# Editing a minibinder against sarcosine oxidase subunit gamma

The target is sarcosine oxidase subunit gamma from Alphaproteobacteria.

Target sequence: MADITLTAAPILGLDLTLGANTLRERDDLALVSVATPQGGEDALAKALKAGFKLAMPEPTRSTQAGDTHAIRTAADQMLLVFPHDGPDANTMVQGKLKGAGYTTDQTDVWVVIEASGPDTLAALERLCPLDLHDSAFPVGASARTVMEHMGAMILRMDADRFLLLSASSSAGSFAHALETSYKNVI

Starting binder sequence: SREAERIFAEATRVFYLFRSAVRNGAPAEEIERYGNEFYALNRRLQAMGFYPESLDEIVVEFRKLVKALN

Co-folded model of the target and the binder:
Amino acid sequence: MADITLTAAPILGLDLTLGANTLRERDDLALVSVATPQGGEDALAKALKAGFKLAMPEPTRSTQAGDTHAIRTAADQMLLVFPHDGPDANTMVQGKLKGAGYTTDQTDVWVVIEASGPDTLAALERLCPLDLHDSAFPVGASARTVMEHMGAMILRMDADRFLLLSASSSAGSFAHALETSYKNVI
Amino acid sequence: SREAERIFAEATRVFYLFRSAVRNGAPAEEIERYGNEFYALNRRLQAMGFYPESLDEIVVEFRKLVKALN
């Protein structure tokens, strides 16, 4: 198939301003899960530092280097989230890790929404059973949770800025729940 | 709205024409025509805030097919 020029549509195209807050889809990110081989944690940690300049994230935490995040998702699993153009994200991660981890492409399995602004904590606390107060959920904290009966991953990137991941097959419902919650607090 | 539902029905029809064209190895210009038409219809729905779960699934499949073609 020669010379096809098409643009992939964003899952939602979400880019809302709600008072002083924003909800924006991140359709520029690849997501790759990395499982730790049995007995291979030290080798994976070294490969992660060498290939991505990332420290291995602790449970409930994430690490960051530039625009790349490593989010701990289970005792032996993490999710790498990074800007990427093209279909080869999994192959690129495999190459950088030099076989130290088992990788699976998760791009587009999750819709990724960046929520930002002064009312964001109040809006998220209406949806999320987690205590998101700064002392309980500081910058760099991450968790699996439920928002409006939808499974979600939440990462605090800054005081008023969060990255939210949910199943792409219900992305619209997730976006609606977020928008409604902001409208209830502003 | 009735307008969003009409656009959605057309977007769905065009998506399946796009997918069929890709699967059958149609000429590049035919694949591009259907793909660009779906993109435009979907952008109209997104601007209207219309996100039914069946559209979410179609858009994810469209994204996968486009990435494989590029």

All structures and changes in binding described here are computed, and none has been checked by experiment.

1. The starting binder is the first baseline. What does E53->D, in its third helix, do?

Prediction: The variant ranks far higher and becomes the baseline. E53 rests against target S170, and D53 keeps that contact while adding a hydrogen bond to target S173. Aspartate has the same charge on a side chain one carbon shorter, so the benefit probably comes from placing the carboxylate where the serine can reach it.

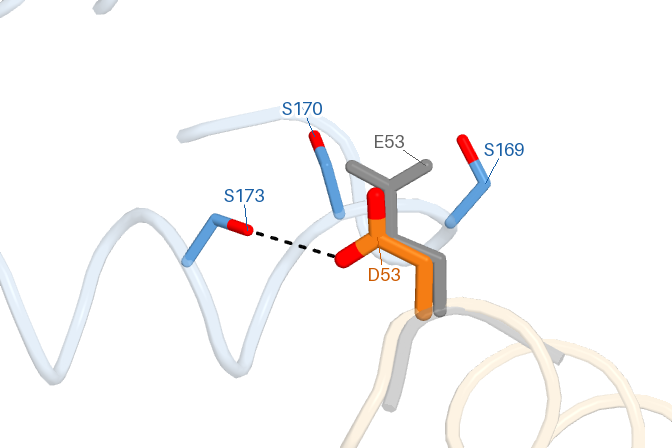
E53->D beside target S169, S170 and S173, with the old side chain in gray, the new one in orange and target residues in blue. Only one of the repeated predictions is pictured each time, with dashes for its possible hydrogen bonds; a bond that most other predictions lack is treated as absent in the text.

2. How does N36->R, in the binder's second helix, fare?

Prediction: It is expected to reduce affinity, so N36 stays. The asparagine only grazes target L6, and the longer, charged arginine does no more than graze T5 and L6. These faint contacts do not explain the decline.

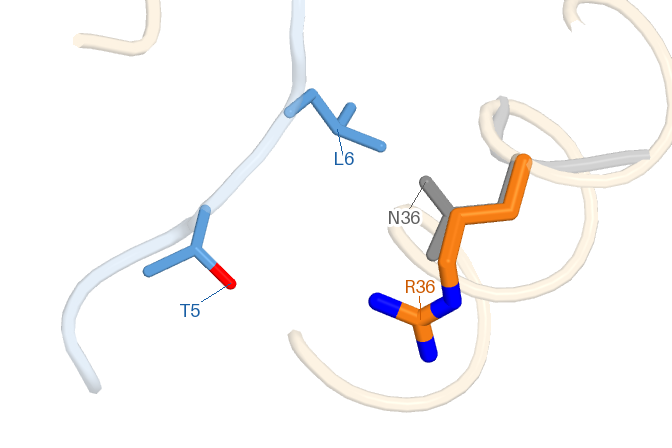
N36->R near target T5 and L6.

3. What follows from combining Y51->F, in the loop before helix 3, with K67->R, within that helix?

Prediction: The pair is predicted to diminish binding greatly and is dropped. Y51 lies against target L12, G172 and H176, whereas F51, lacking the hydroxyl, loses H176. R67 preserves the salt bridge to target D108. Nearby, binder K64 replaces R63 in packing against D108, and binder V60 reaches target S168. Both edits are chemically conservative, and their effects cannot be separated here.

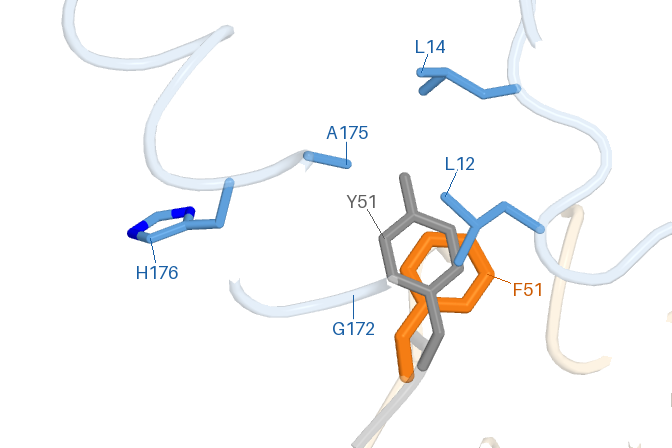
Y51->F among target L12, L14, G172, A175 and H176.

4. Does E57->S, in helix 3, change the ranking?

Prediction: The edit is predicted to be tolerated, with a similar rank, and the baseline keeps E57. Glutamate leans on target S169, which the short serine scarcely reaches. Neither that contact nor the negative charge appears to contribute much.

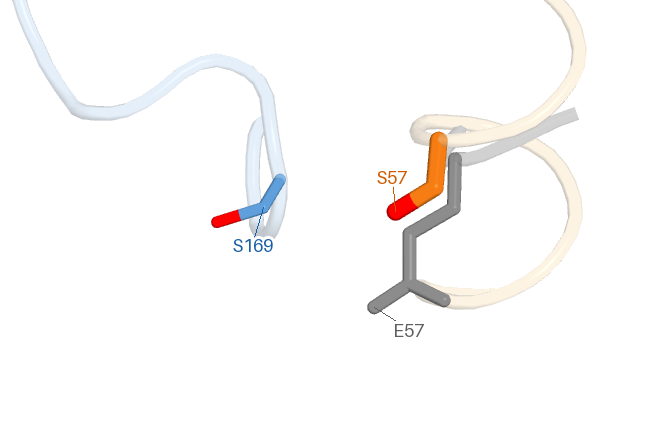
E57->S next to target S169.

5. What about R23->E in helix 1 together with N70->Q at the binder's C terminus?

Prediction: The rank is essentially unchanged, and neither edit is kept. Position 23 has no lasting contact with the target with either charge. Q70 makes the same hydrogen bond as N70 to the backbone of target L6, suggesting that the chain end can accommodate an amide of either length.

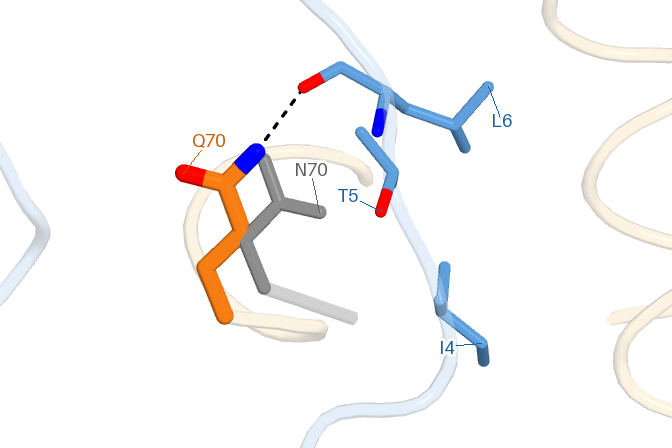
N70->Q alongside target I4, T5 and L6.

6. How does the binder respond to N36->F in helix 2 plus V66->N in helix 3?

Prediction: This variant ranks far lower and is set aside. In the baseline, N36 only brushes target L6, while V66 sits against L6, T7 and A8. The variant cannot be placed reliably on the target, so its contacts are unknown. A polar amide may be a poor substitute for valine on this largely nonpolar patch, though F36 could also contribute.

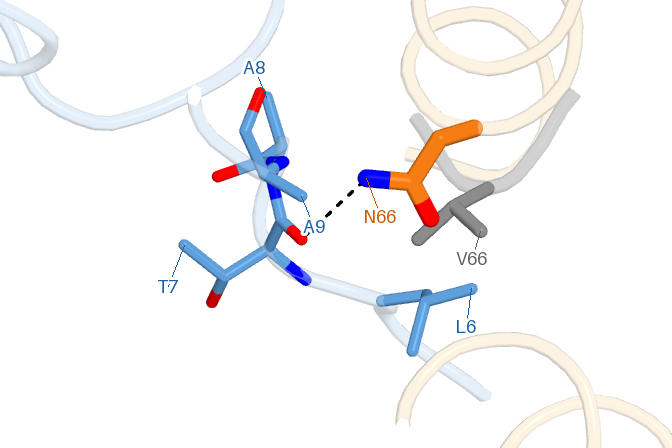
V66->N with target L6, T7, A8 and A9.

7. What is the effect of V59->R and L69->F, both in helix 3?

Prediction: Together they are expected to reduce affinity sharply, and the baseline stands. R59 retains valine's contact with target I11 and adds a hydrogen bond to its backbone. F69 touches target L6 as well as I4, which leucine already reaches, and binder R63 gains target P10. However, binder Q46 loses its hydrogen bond to the I11 backbone, and binder D56 leaves target S169. The larger side chains may make their new contacts at the expense of better ones.

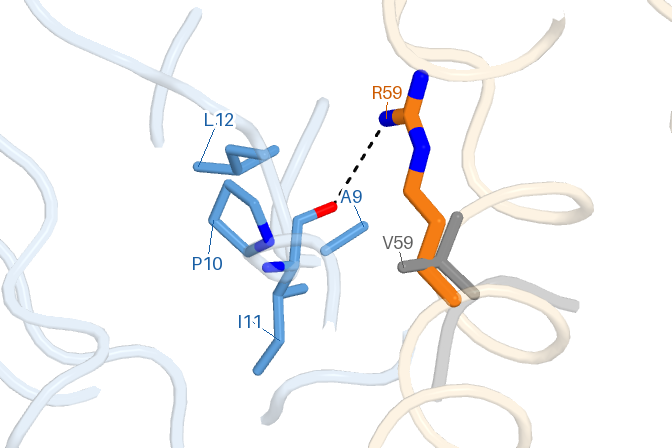
V59->R beside target A9, P10, I11 and L12.

8. Where does a variant with Q46->I in helix 2 and V60->F in helix 3 rank?

Prediction: It ranks far below the baseline and is discarded. Q46 hydrogen-bonds to the backbone of target P10, I11 and L12, and V60 rests on I11. No dependable bound arrangement emerges for the variant. Isoleucine's side chain cannot make those bonds, and phenylalanine may crowd I11, so either edit could be responsible.

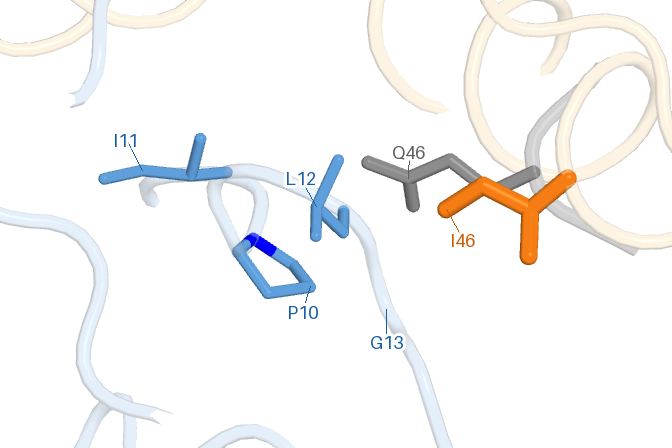
Q46->I with target P10, I11, L12 and G13, the variant overlaid on the earlier design's pose.

9. Suppose A28->Y in helix 2 accompanies V66->T in helix 3. What happens?

Prediction: The combination is predicted to be damaging and is not adopted. A28 fits against target I4, but the bulky Y28 merely skims L6. T66 holds on to target L6 while giving up T7 and A8. Binder F18, E32 and V60 also lose their packing against target L6, I4 and I11, respectively, although V60 gains S168. The fit along the target's N-terminal stretch seems to loosen, through either edit or both.

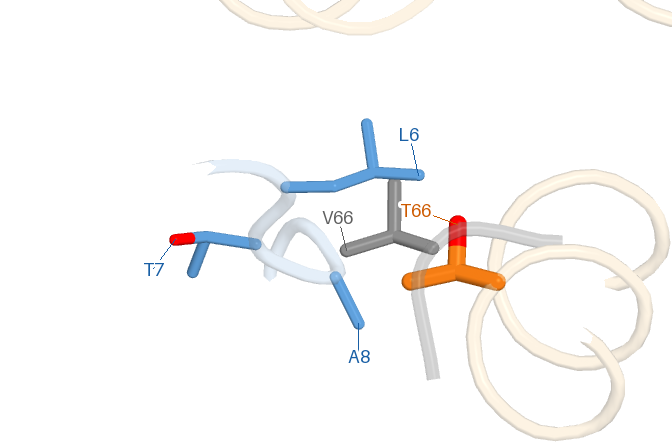
V66->T near target L6, T7 and A8.

10. What does the loop edit Y51->R do?

Prediction: A large drop in affinity is expected, so Y51 stays. Of the tyrosine's contacts with target L12, G172 and H176, arginine keeps only G172. Binder Q46 also loses its hydrogen bonds to the backbone of target P10 and I11. New hydrogen bonds from binder E32 to target T5 and from binder Y39 to the target T7 backbone apparently do not compensate.

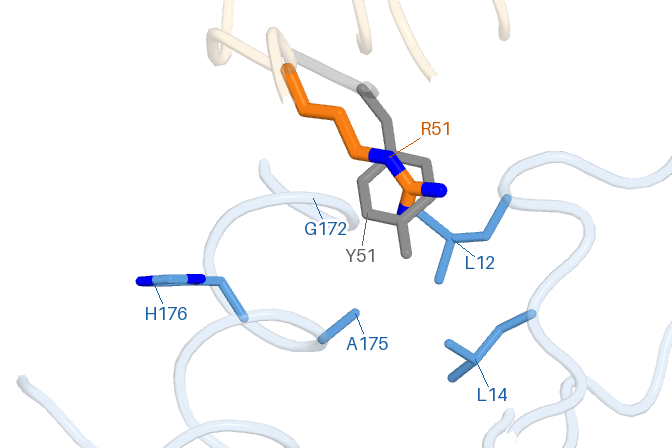
Y51->R among target L12, L14, G172, A175 and H176.

11. How does Y51->R fare when paired with D56->A in helix 3?

Prediction: The pair is predicted to boost binding, and both edits enter the baseline. R51 gives up tyrosine's contacts with target G172 and H176, lies along L12 and L14, and hydrogen-bonds to the backbone of L12 and G13. A56 makes only glancing contacts, losing aspartate's packing and its hydrogen bonds to the backbone of target A171 and G172. Meanwhile, binder D53 gains bonds to the backbone of target G172 and S173. Only D56->A separates this variant from variant 10, so it helps when R51 is present. Removing a nearby negative charge may free the arginine to reach the target backbone, but A56 is untested with Y51.

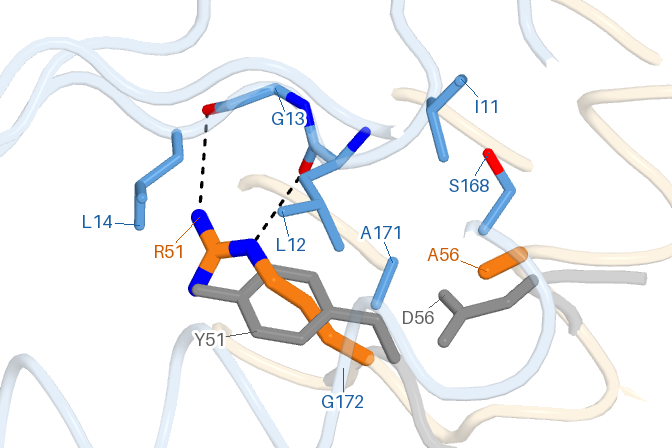
D56->A and Y51->R with target I11, L12, G13, L14, S168, A171 and G172.

12. What results from N36->R in helix 2 with F62->R in helix 3?

Prediction: The variant ranks much lower, leaving the baseline as it is. F62 originally covers target A9, and N36 lightly touches T5 and L6. After the edits, the binder sits differently and neither arginine stays in contact with the target. Putting a charge where a nonpolar ring meets alanine is a plausible cause, although N36->R also ranks lower alone in variant 2.

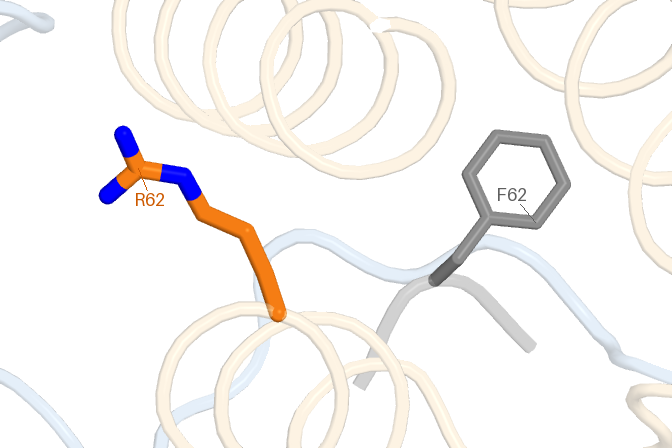
F62->R, with the old binder overlaid on the new pose and no target residue near enough to draw.

13. What if F62->R is paired with the terminal edit N70->Q?

Prediction: This pairing is predicted to be severely damaging, and neither edit is retained. The binder shifts, with R62 leaving target A9 for a faint contact with D105, and Q70 lacking the hydrogen bond to target L6. Binder Q46 loses its bonds to the backbone of target I11 and L12, and binder R63 stops packing against A9. Because Q70 is tolerated in variant 5 and both R62 variants move the binder, F62->R is the likelier cause, though it is never tested alone.

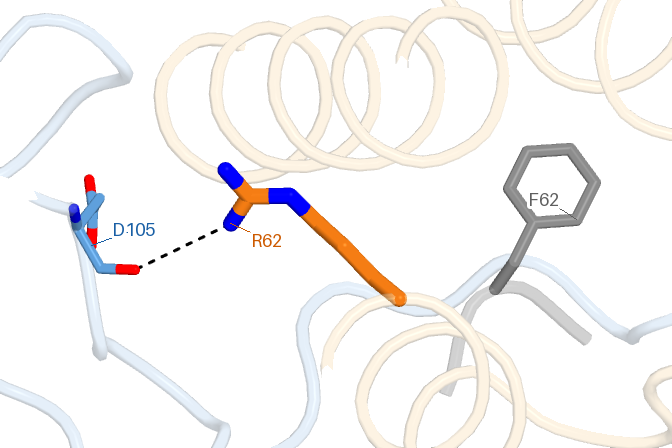
F62->R near target D105, with the old binder overlaid on the new pose.

14. How do N36->R and N42->A, both in helix 2, affect the design?

Prediction: They are expected to enhance affinity, and the variant becomes the baseline. R36, like N36, only skims target T5 and L6, while A42 loses asparagine's slight contact with A9 and P10. Binder Y39 and F62 both gain packing against target A8, though binder Q46 loses its bond to the target L12 backbone. Alanine favors helices and may help the aromatic residues settle. Still, the direct contacts explain little, and N42->A cannot take sole credit, since the lone N36->R test uses a different baseline.

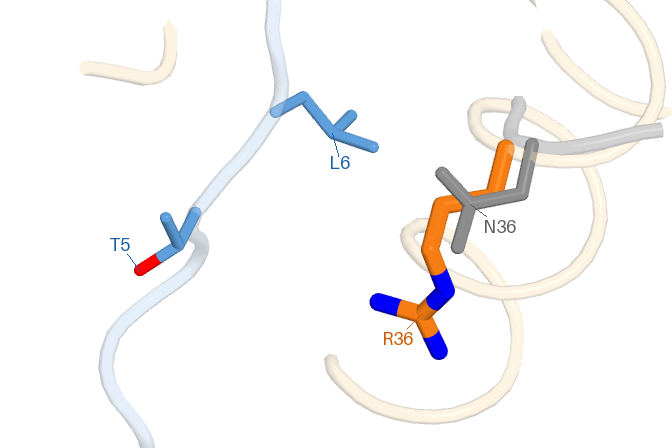
N36->R beside target T5 and L6.

15. What comes of R51->W in the loop and V66->F in helix 3?

Prediction: The edits are predicted to diminish binding greatly and are not kept. In the baseline, R51 bonds to the backbone of target L12 and G13, and V66 fits against target L6 and A8. The variant's placement is too uncertain to assign contacts. Tryptophan cannot reproduce arginine's hydrogen-bonding pattern, and phenylalanine may be too large for valine's space, but their shares are unresolved.

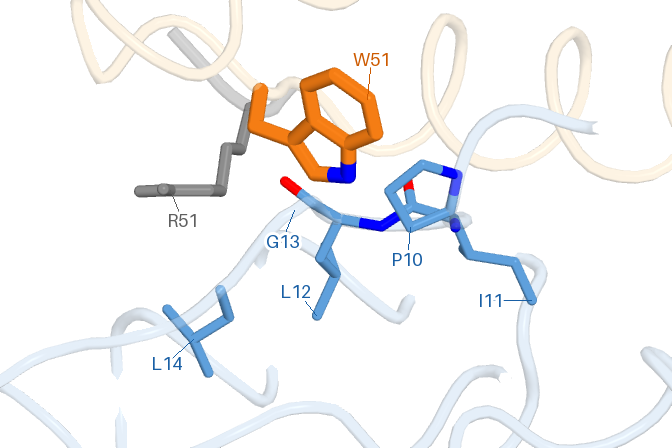
R51->W with target P10, I11, L12, G13 and L14, the variant overlaid on the earlier design's pose.

The best design overall is variant 14, carrying N36->R, N42->A, Y51->R, E53->D and D56->A. It ranks far above the start, and its interface is predicted with confidence.

Final binder sequence: SREAERIFAEATRVFYLFRSAVRNGAPAEEIERYGREFYALARRLQAMGFRPDSLAEIVVEFRKLVKALN

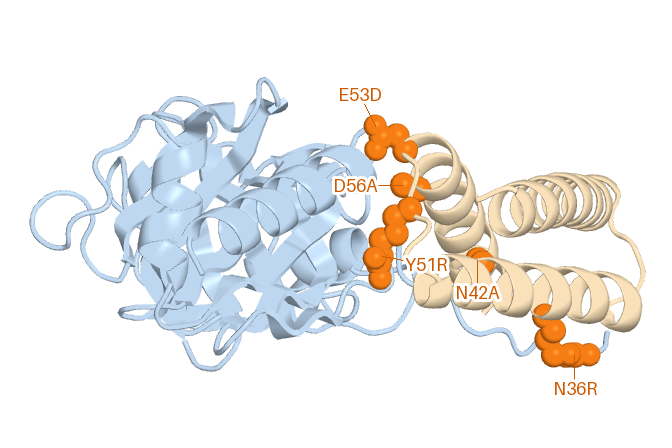
The whole final complex, with the target in pale blue, the binder in pale orange and side chains that differ from the start as orange spheres.

The predictions favor a binder that follows the target's N-terminal stretch, from I4 to L14, with nonpolar packing and hydrogen bonds to its backbone. Binder F18, A28, I31, Y39, V59, V60, F62, V66 and L69 supply much of the packing, while E32, Q46, R51, R63 and N70 supply the bonds. Beyond that stretch, they favor a short acidic side chain at binder position 53, facing target S170 to S173. Binder R63 and K67 provide positive charges for target D108.

Arginine at binder position 51 is favored with A56, and at 36 with A42, but each ranks lower when introduced alone. Serine at 57 and glutamine at 70 appear tolerated. The predictions argue against losing the amide at 46, putting a charge at 62, adding bulk at 28, 59 or 60, and making 66 polar or large, although each of these cautions rests on paired edits.